# Side-chain replacements in a minibinder against elongation factor P

A phenylalanine on a β-strand, approached by both helices of the starting binder, was the most distinctive residue of the site studied here. It belonged to elongation factor P from Blochmannia, and the binder was a 67-residue miniprotein. All structures and binding effects described below were computed by structure prediction, and none was measured in the laboratory.

Target sequence: MLYNINELKVGLKVIQNKEPYVIIKNECIKPGKGQSFNRVRFKQIKSGKILEKTLKPGDLVESANIVETELIYVYRDRDLWFFMNRDSFDQISVHFDILGKSVKWMVEQLVYVVVFWDNNPILVIPPEFIKLKIIKTNLITKNISTASGNKLAVVSTGAVVKVPFFIQSGELIKVNTHSGSYISRIK

Starting binder sequence: WSKEDLREVLRAYVRAHLALRKAEHHGHHHSHRLRKSIRPLKEYLRELMKYFFEKEEDEDEDDEDEQ

Modelled complex:
Amino acid sequence: MLYNINELKVGLKVIQNKEPYVIIKNECIKPGKGQSFNRVRFKQIKSGKILEKTLKPGDLVESANIVETELIYVYRDRDLWFFMNRDSFDQISVHFDILGKSVKWMVEQLVYVVVFWDNNPILVIPPEFIKLKIIKTNLITKNISTASGNKLAVVSTGAVVKVPFFIQSGELIKVNTHSGSYISRIK
Amino acid sequence: WSKEDLREVLRAYVRAHLALRKAEHHGHHHSHRLRKSIRPLKEYLRELMKYFFEKEEDEDEDDEDEQ
Repeated sequence: MLYNINELKVGLKVIQNKEPYVIIKNECIKPGKGQSFNRVRFKQIKSGKILEKTLKPGDLVESANIVETELIYVYRDRDLWFFMNRDSFDQISVHFDILGKSVKWMVEQLVYVVVFWDNNPILVIPPEFIKLKIIKTNLITKNISTASGNKLAVVSTGAVVKVPFFIQSGELIKVNTHSGSYISRIK
Repeated sequence: WSKEDLREVLRAYVRAHLALRKAEHHGHHHSHRLRKSIRPLKEYLRELMKYFFEKEEDEDEDDEDEQ
């Protein structure tokens, strides 16, 4: 499907440079003289990188077949992570390369958003907040200022998270998976 | 039920379904019978999923009386 520039709404999924993007801004510019044009900002779905283009009337933009599906993460086998649809029980596997940075936030039985492009998984989005168990906290490095009251801790998924000094091994903490930040202790 | 019960059943179902998919790829006749044989496991899992996830979505009415 092809769109005219006046049909490009924020949130629309489109193809640019043979990759899927989402439109995050479409600004119509009317100079004092000459034809109006649109400055369109695209966000690459896989990387989050921003692309800005100037489009004129008559330019066409191809739609991207993007489906976002909530799936339950079941288990990992080697380089594959297995997910199941809660309603249909349909299953898919996602390779390590697709998970990328999300691999450190994979907790069994949680719901993840899996993004499909033309029926192929291209991105796994963790829930914004997850609960993780502290495995060890005696990681001392020069990169952590003790004046901030923080230290490094390894959590159950293998991620390293900056936590307050009072956090001990065995405790459950809440983290923001999008920022990688400690939020609170869970009783 | 506990979350460990869900984990065990969920993993068992997914592995059984993967085995079914492999059988369908190599032998069409086996896949029909295998699909029917895992149906009770699927039904059991469906009940577990309702217990653990619908409670969070629907706010179980019985929980409102827990005070």

On the target, that residue, Phe89, formed a largely nonpolar strand surface with Ile72, Val74, Tyr75, Phe82, Met84 and Val111. Gln91, Gln109 and the loop residues Arg86 and Glu108 supplied polar groups. The binder's first helix ran from Gln109 and Glu108 past Tyr75 to Phe82 and Gln91, while its second covered Phe89, Met84, Ile72 and Arg86. A script chose the replacements, making each new design from the best design so far.

## 1. R11E and Y13I

Predicted affinity following R11E and Y13I turned out far lower than that of the starting binder. In the first helix, Arg11 had lain against the target's Tyr75 and formed a salt bridge with Glu108, while Tyr13 had touched Met84 and Phe89. The variant could not be placed reliably. Glutamate may have repelled Glu108, and isoleucine may have covered less nonpolar surface than the ring, but the two effects could not be separated.

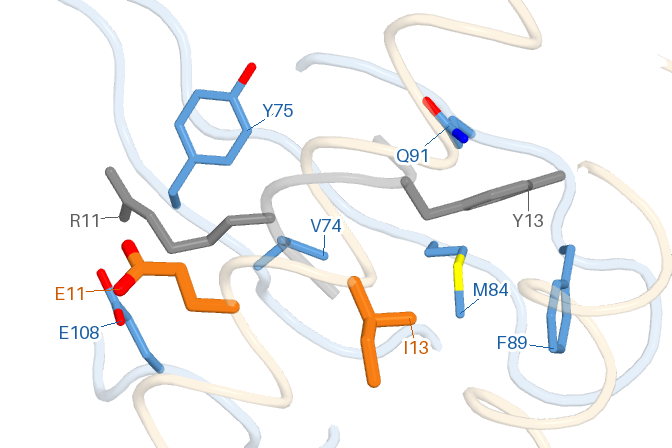
R11E and Y13I are laid onto the earlier pose near Tyr75, Met84, Phe89 and Glu108, with old side chains in gray, new ones in orange and target residues in blue. Dashes in these pictures mark polar contacts in a single prediction; some don't hold up in repeat predictions, and the text doesn't count them.

## 2. E57L

Following E57L, the target was predicted to be bound about as well as by the best design so far, still the starting binder. Glu57, in the loop after the second helix, had formed a salt bridge with the target's Arg86, whereas leucine made no lasting contact. An exposed ion pair on a mobile loop probably contributed little. Glu57 was retained.

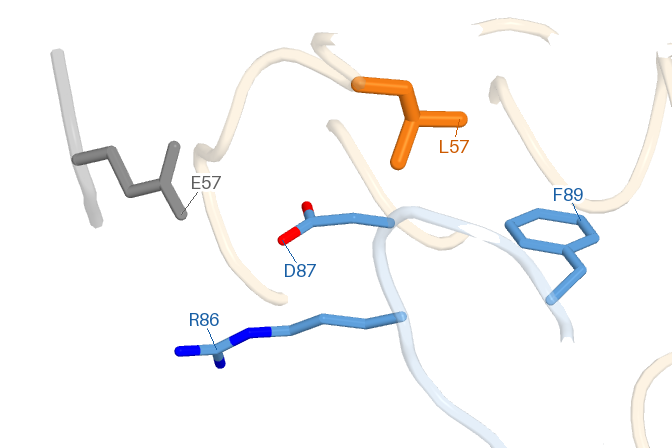
E57L is shown near the target's Arg86, Asp87 and Phe89, with the old binder laid onto the new pose.

## 3. H17Y

With H17Y in place, the binder underperformed the best design so far in the prediction. His17 of the first helix had rested against the target's Gln91, and the tyrosine variant had no dependable pose. The larger ring may have been hard to accommodate beside that glutamine.

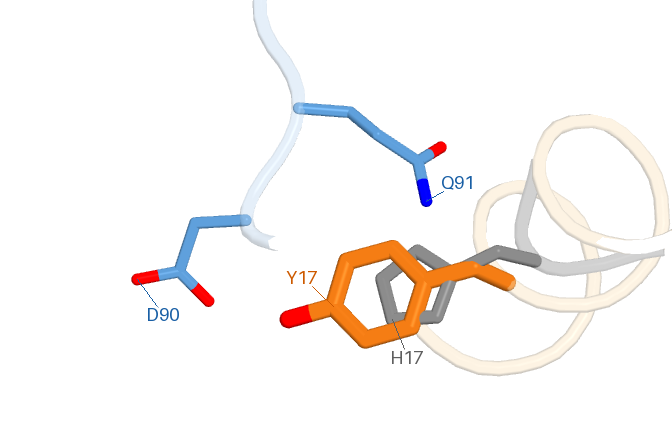
H17Y is shown beside the target's Asp90 and Gln91.

## 4. L45V

The computed verdict on L45V was an impaired binder. Leu45 of the second helix had contacted the target's Met84 and Phe89, and with valine the position of the binder became uncertain. Valine is shorter and less favorable in a helix, so either reach or helical stability could have suffered.

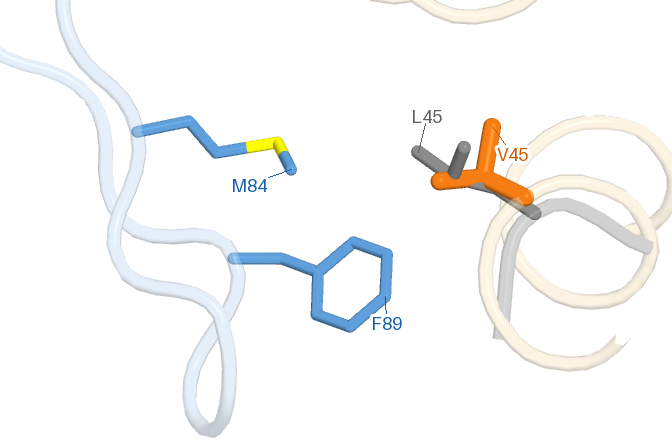
L45V is shown with the target's Met84 and Phe89.

## 5. F53Y

With the best design so far as the baseline, F53Y raised predicted affinity. Phe53, late in the second helix, had touched the target's Ile72 and Arg86. Tyrosine kept those contacts, extended to Gln109 and Val111, and hydrogen-bonded to the backbone of Gln109, although the binder's Met49 lost touch with Met84. The hydroxyl probably gave the ring a polar anchor without sacrificing its nonpolar packing. F53Y was carried forward.

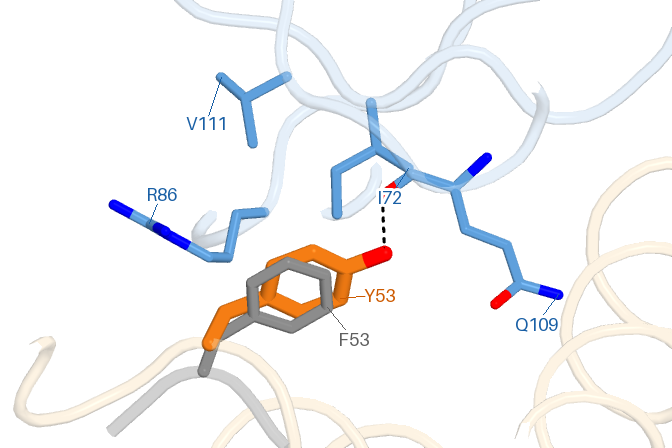
F53Y is shown among the target's Ile72, Arg86, Gln109 and Val111.

## 6. L45V in the Tyr53 background

With L45V, now alongside Tyr53, the binder was predicted to bind far less avidly than the best design so far. Valine still touched the target's Phe89 but no longer reached Met84. Other contacts shifted too: the binder's Met49 exchanged Phe89 for Met84, and its Leu10 lost Val74. The shorter side chain thus appeared to disturb packing in both helices.

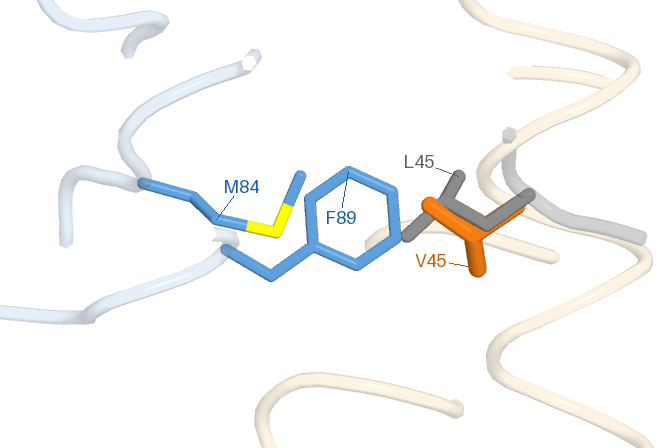
L45V in the Tyr53 background is shown with the target's Met84 and Phe89.

## 7. L45I

Modelled affinity following L45I turned out far lower than that of the best design so far. Like valine, isoleucine kept the target's Phe89 but lost Met84, and the binder's Leu10 again parted from Val74. Since isoleucine and leucine are isomers, size alone was an unlikely explanation. Branching at the β-carbon, shared by both replacements, seemed ill suited to this helical position.

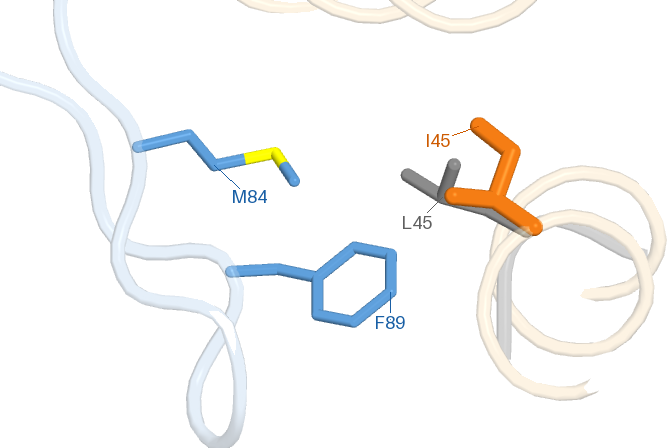
L45I is shown with the target's Met84 and Phe89.

## 8. K42R

Following K42R, the target was expected to be bound about as well as by the best design so far. Lys42 of the second helix had leaned on the target's Phe89. Arginine did likewise and added a hydrogen bond to the backbone of Ser88. Either long side chain could apparently cover the ring, and the extra bond may have merely replaced one to water. Lys42 remained.

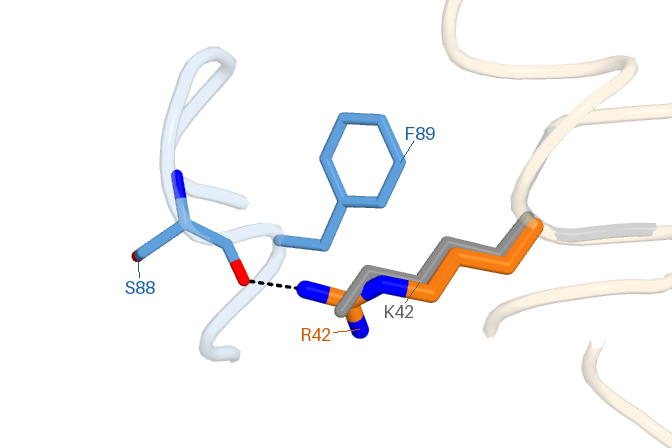
K42R is shown beside the target's Ser88 and Phe89.

## 9. L10D

With L10D in place, the binder fell far short of the best design so far in predicted binding. Leu10 of the first helix had sat against the target's Val74 and Met84, and the aspartate variant yielded no trustworthy complex. A short, charged side chain would probably have shed water on this nonpolar patch without finding a compensating partner.

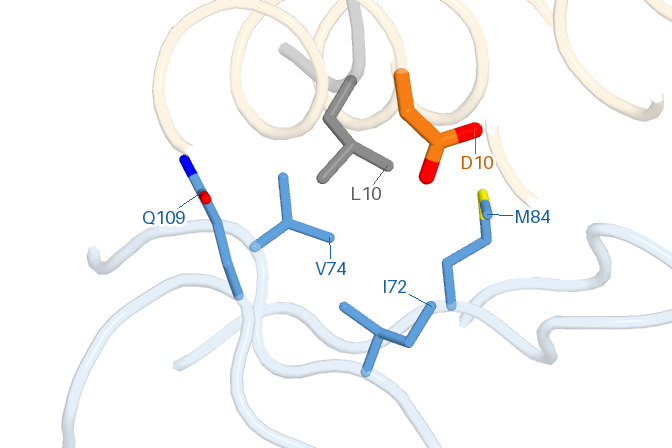
L10D is laid onto the earlier pose near the target's Ile72, Val74, Met84 and Gln109.

## 10. R46Y

The prediction for R46Y was a severely impaired binder. Arg46 of the second helix had lain along the target's Phe89, but no reliable arrangement emerged with tyrosine. An aromatic neighbor did not automatically suit that ring. Arginine's flexibility may have mattered, as may its charge near the target's Asp87, although no salt bridge had been seen there.

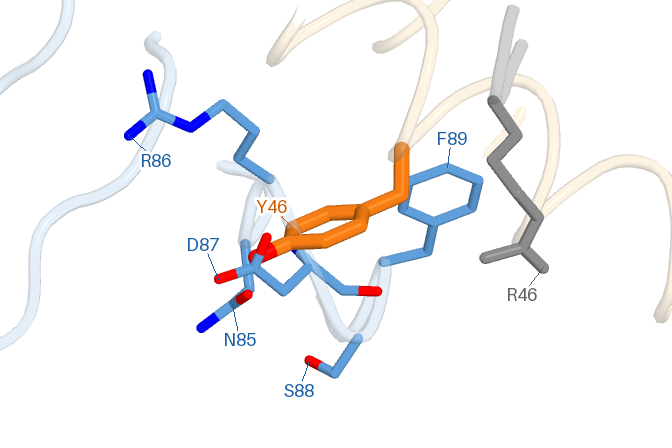
R46Y is laid onto the earlier pose beside the target segment from Asn85 to Phe89.

## 11. L6Q

Relative to the best design so far, L6Q sharply lowered computed affinity. Leu6, early in the first helix, had rested against the target's Gln109, and the variant's placement was uncertain. Although glutamines can hydrogen-bond to each other, this position seemed to favor a nonpolar side chain. The modest original contact did not fully explain so large a loss.

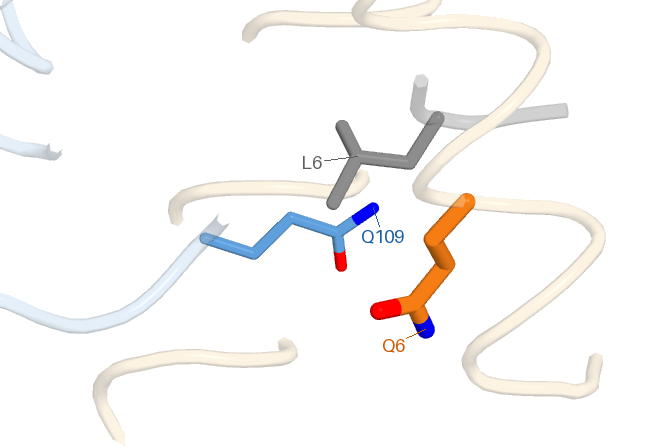
L6Q is shown next to the target's Gln109.

## 12. R11S

With R11S, the binder was expected to bind far less avidly than the best design so far. Serine preserved neither arginine's contact with the target's Tyr75 nor its salt bridge with Glu108. In the second helix, Leu45 also lost Met84 and Met49 lost Arg86. Serine was presumably too short to reach the target, and the loss seemed to spread across the interface.

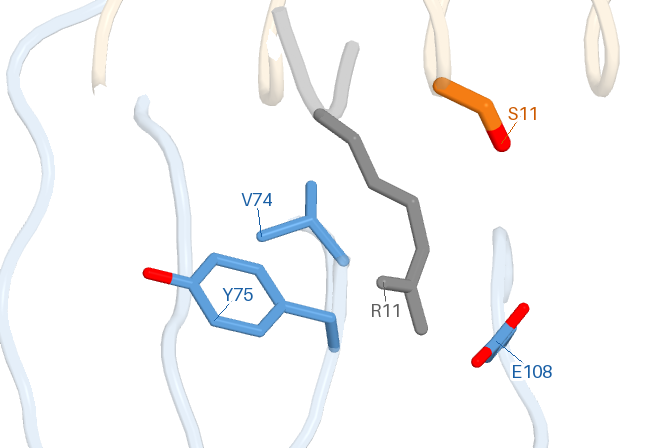
R11S is shown near the target's Val74, Tyr75 and Glu108.

## 13. R11H

Predicted affinity following R11H turned out higher than that of the best design so far. Histidine kept the contact with the target's Tyr75, exchanged the Glu108 salt bridge for a hydrogen bond, and gained another to the backbone of Val74. Taken with the serine result, this suggested that the position needed enough bulk to meet Tyr75 and a donor for Glu108, rather than a salt bridge as such. R11H joined F53Y.

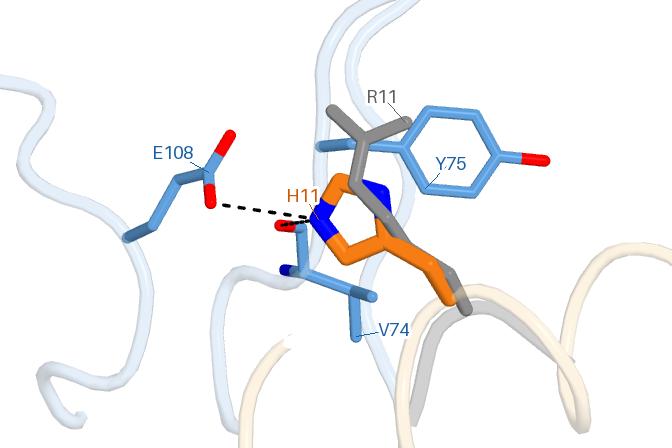
R11H is shown with the target's Val74, Tyr75 and Glu108.

## 14. H17N and E54D

Following H17N and E54D, the target was predicted to be bound better than by the best design so far. Asn17 stayed against the target's Gln91, as histidine had, and added a hydrogen bond to it. The backbone of the binder's Val14 also bonded to Gln91. Loop position 54 had no persistent target contact before or after. A compact amide plausibly suited Gln91 better than the histidine or tyrosine rings, but neither replacement was tested alone, so the credit remained shared. Both were carried forward.

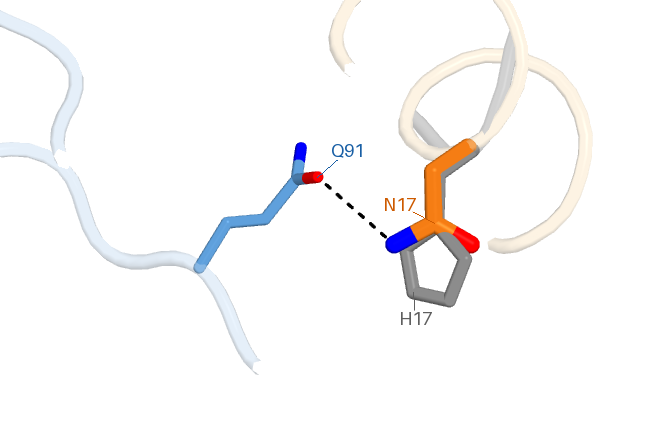
H17N is shown beside the target's Gln91.

## 15. L18A

With L18A in place, the modelled binder underperformed the best design so far. Leu18 of the first helix had touched the target's Phe82, which alanine did not reach. The binder's Val14 also lost Phe82, and Tyr53 no longer rested against Gln109. Leucine's bulk probably covered the aromatic ring and helped seat the helix.

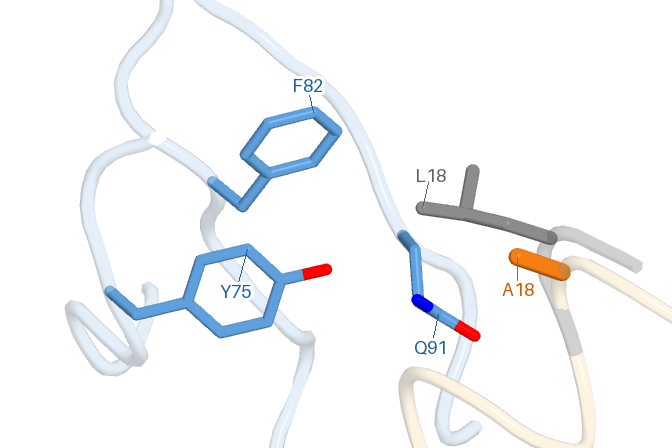
L18A is shown near the target's Tyr75, Phe82 and Gln91.

## 16. R7N

The computed verdict on R7N was a greatly impaired binder. Arg7 of the first helix had formed a salt bridge with the target's Glu108. Asparagine offered a hydrogen bond instead, and the binder's Tyr53 lost its packing against Gln109. Unlike position 11, this position appeared to need arginine's charge or length, perhaps especially once His11 had replaced the other arginine paired with Glu108.

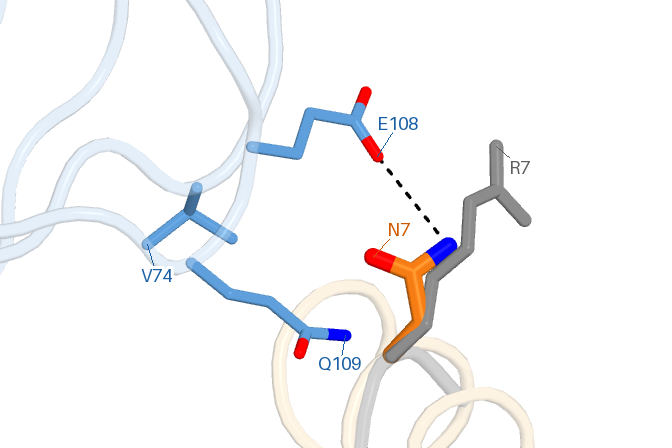
R7N is shown near the target's Val74, Glu108 and Gln109.

## 17. K3R and D58I

With the best design so far as the baseline, K3R and D58I left predicted affinity about level. At the start of the first helix, Arg3 kept the hydrogen bond that Lys3 had made through its backbone to the target's Gln109, and added a side-chain bond. Loop position 58 made no stable target contact as either residue. The added bond may have been too exposed to matter, though opposing effects could not be excluded. Neither replacement was kept.

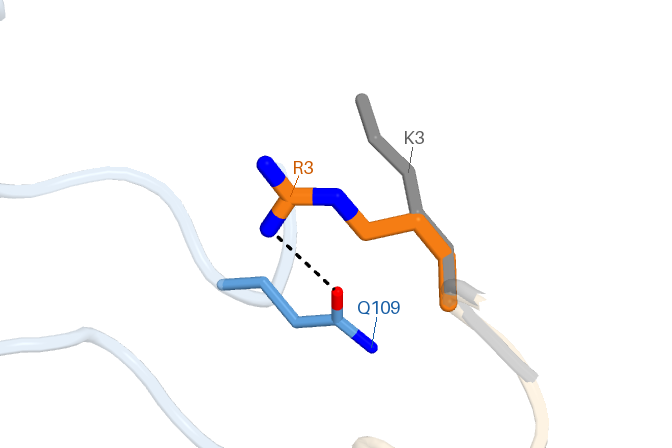
K3R is shown beside the target's Gln109.

## The best design and the preferences of the site

Design 14 was the best overall, carrying R11H, H17N, F53Y and E54D. Its interface was modelled with confidence, and its predicted binding was far better than that of the starting binder.

Final binder sequence: WSKEDLREVLHAYVRANLALRKAEHHGHHHSHRLRKSIRPLKEYLRELMKYFYDKEEDEDEDDEDEQ

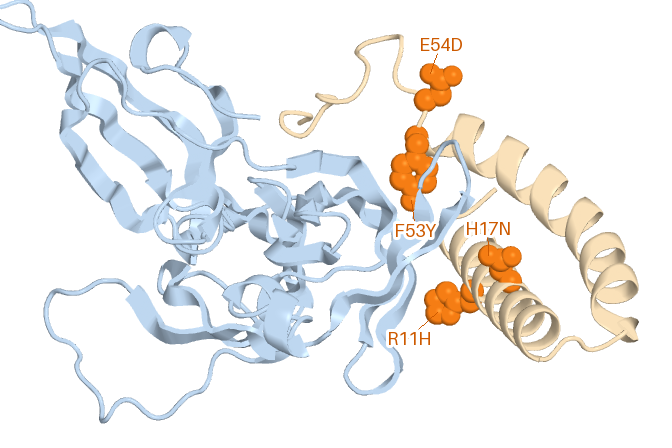
The final complex is shown with the target in pale blue, the binder in pale orange and side chains that differ from the start as orange spheres.

The predictions favored a nonpolar core, with binder leucines at position 10 against the target's Val74 and Met84, at 45 against Met84 and Phe89, at 18 against Phe82, and at 6 against Gln109. The binder's Tyr13, Val14 and Met49 completed this surface, though none was varied alone. Beside the target's Phe89, long basic side chains were suitable: lysine or arginine at 42, and arginine at 46.

Around that core, the predictions favored arginine at binder position 7 for Glu108, histidine at 11 for Tyr75, Glu108 and the Val74 backbone, and tyrosine at 53 for Ile72, Val111 and the Gln109 backbone. Asparagine at 17 appeared to suit Gln91, on evidence shared with E54D. Extra hydrogen bonds from positions 3 and 42 brought no evident gain, and the salt bridge from 57 was dispensable. The predictions argued against aspartate at 10, glutamine at 6, β-branching at 45, tyrosine at 17 or 46, and short side chains at 7, 11 or 18.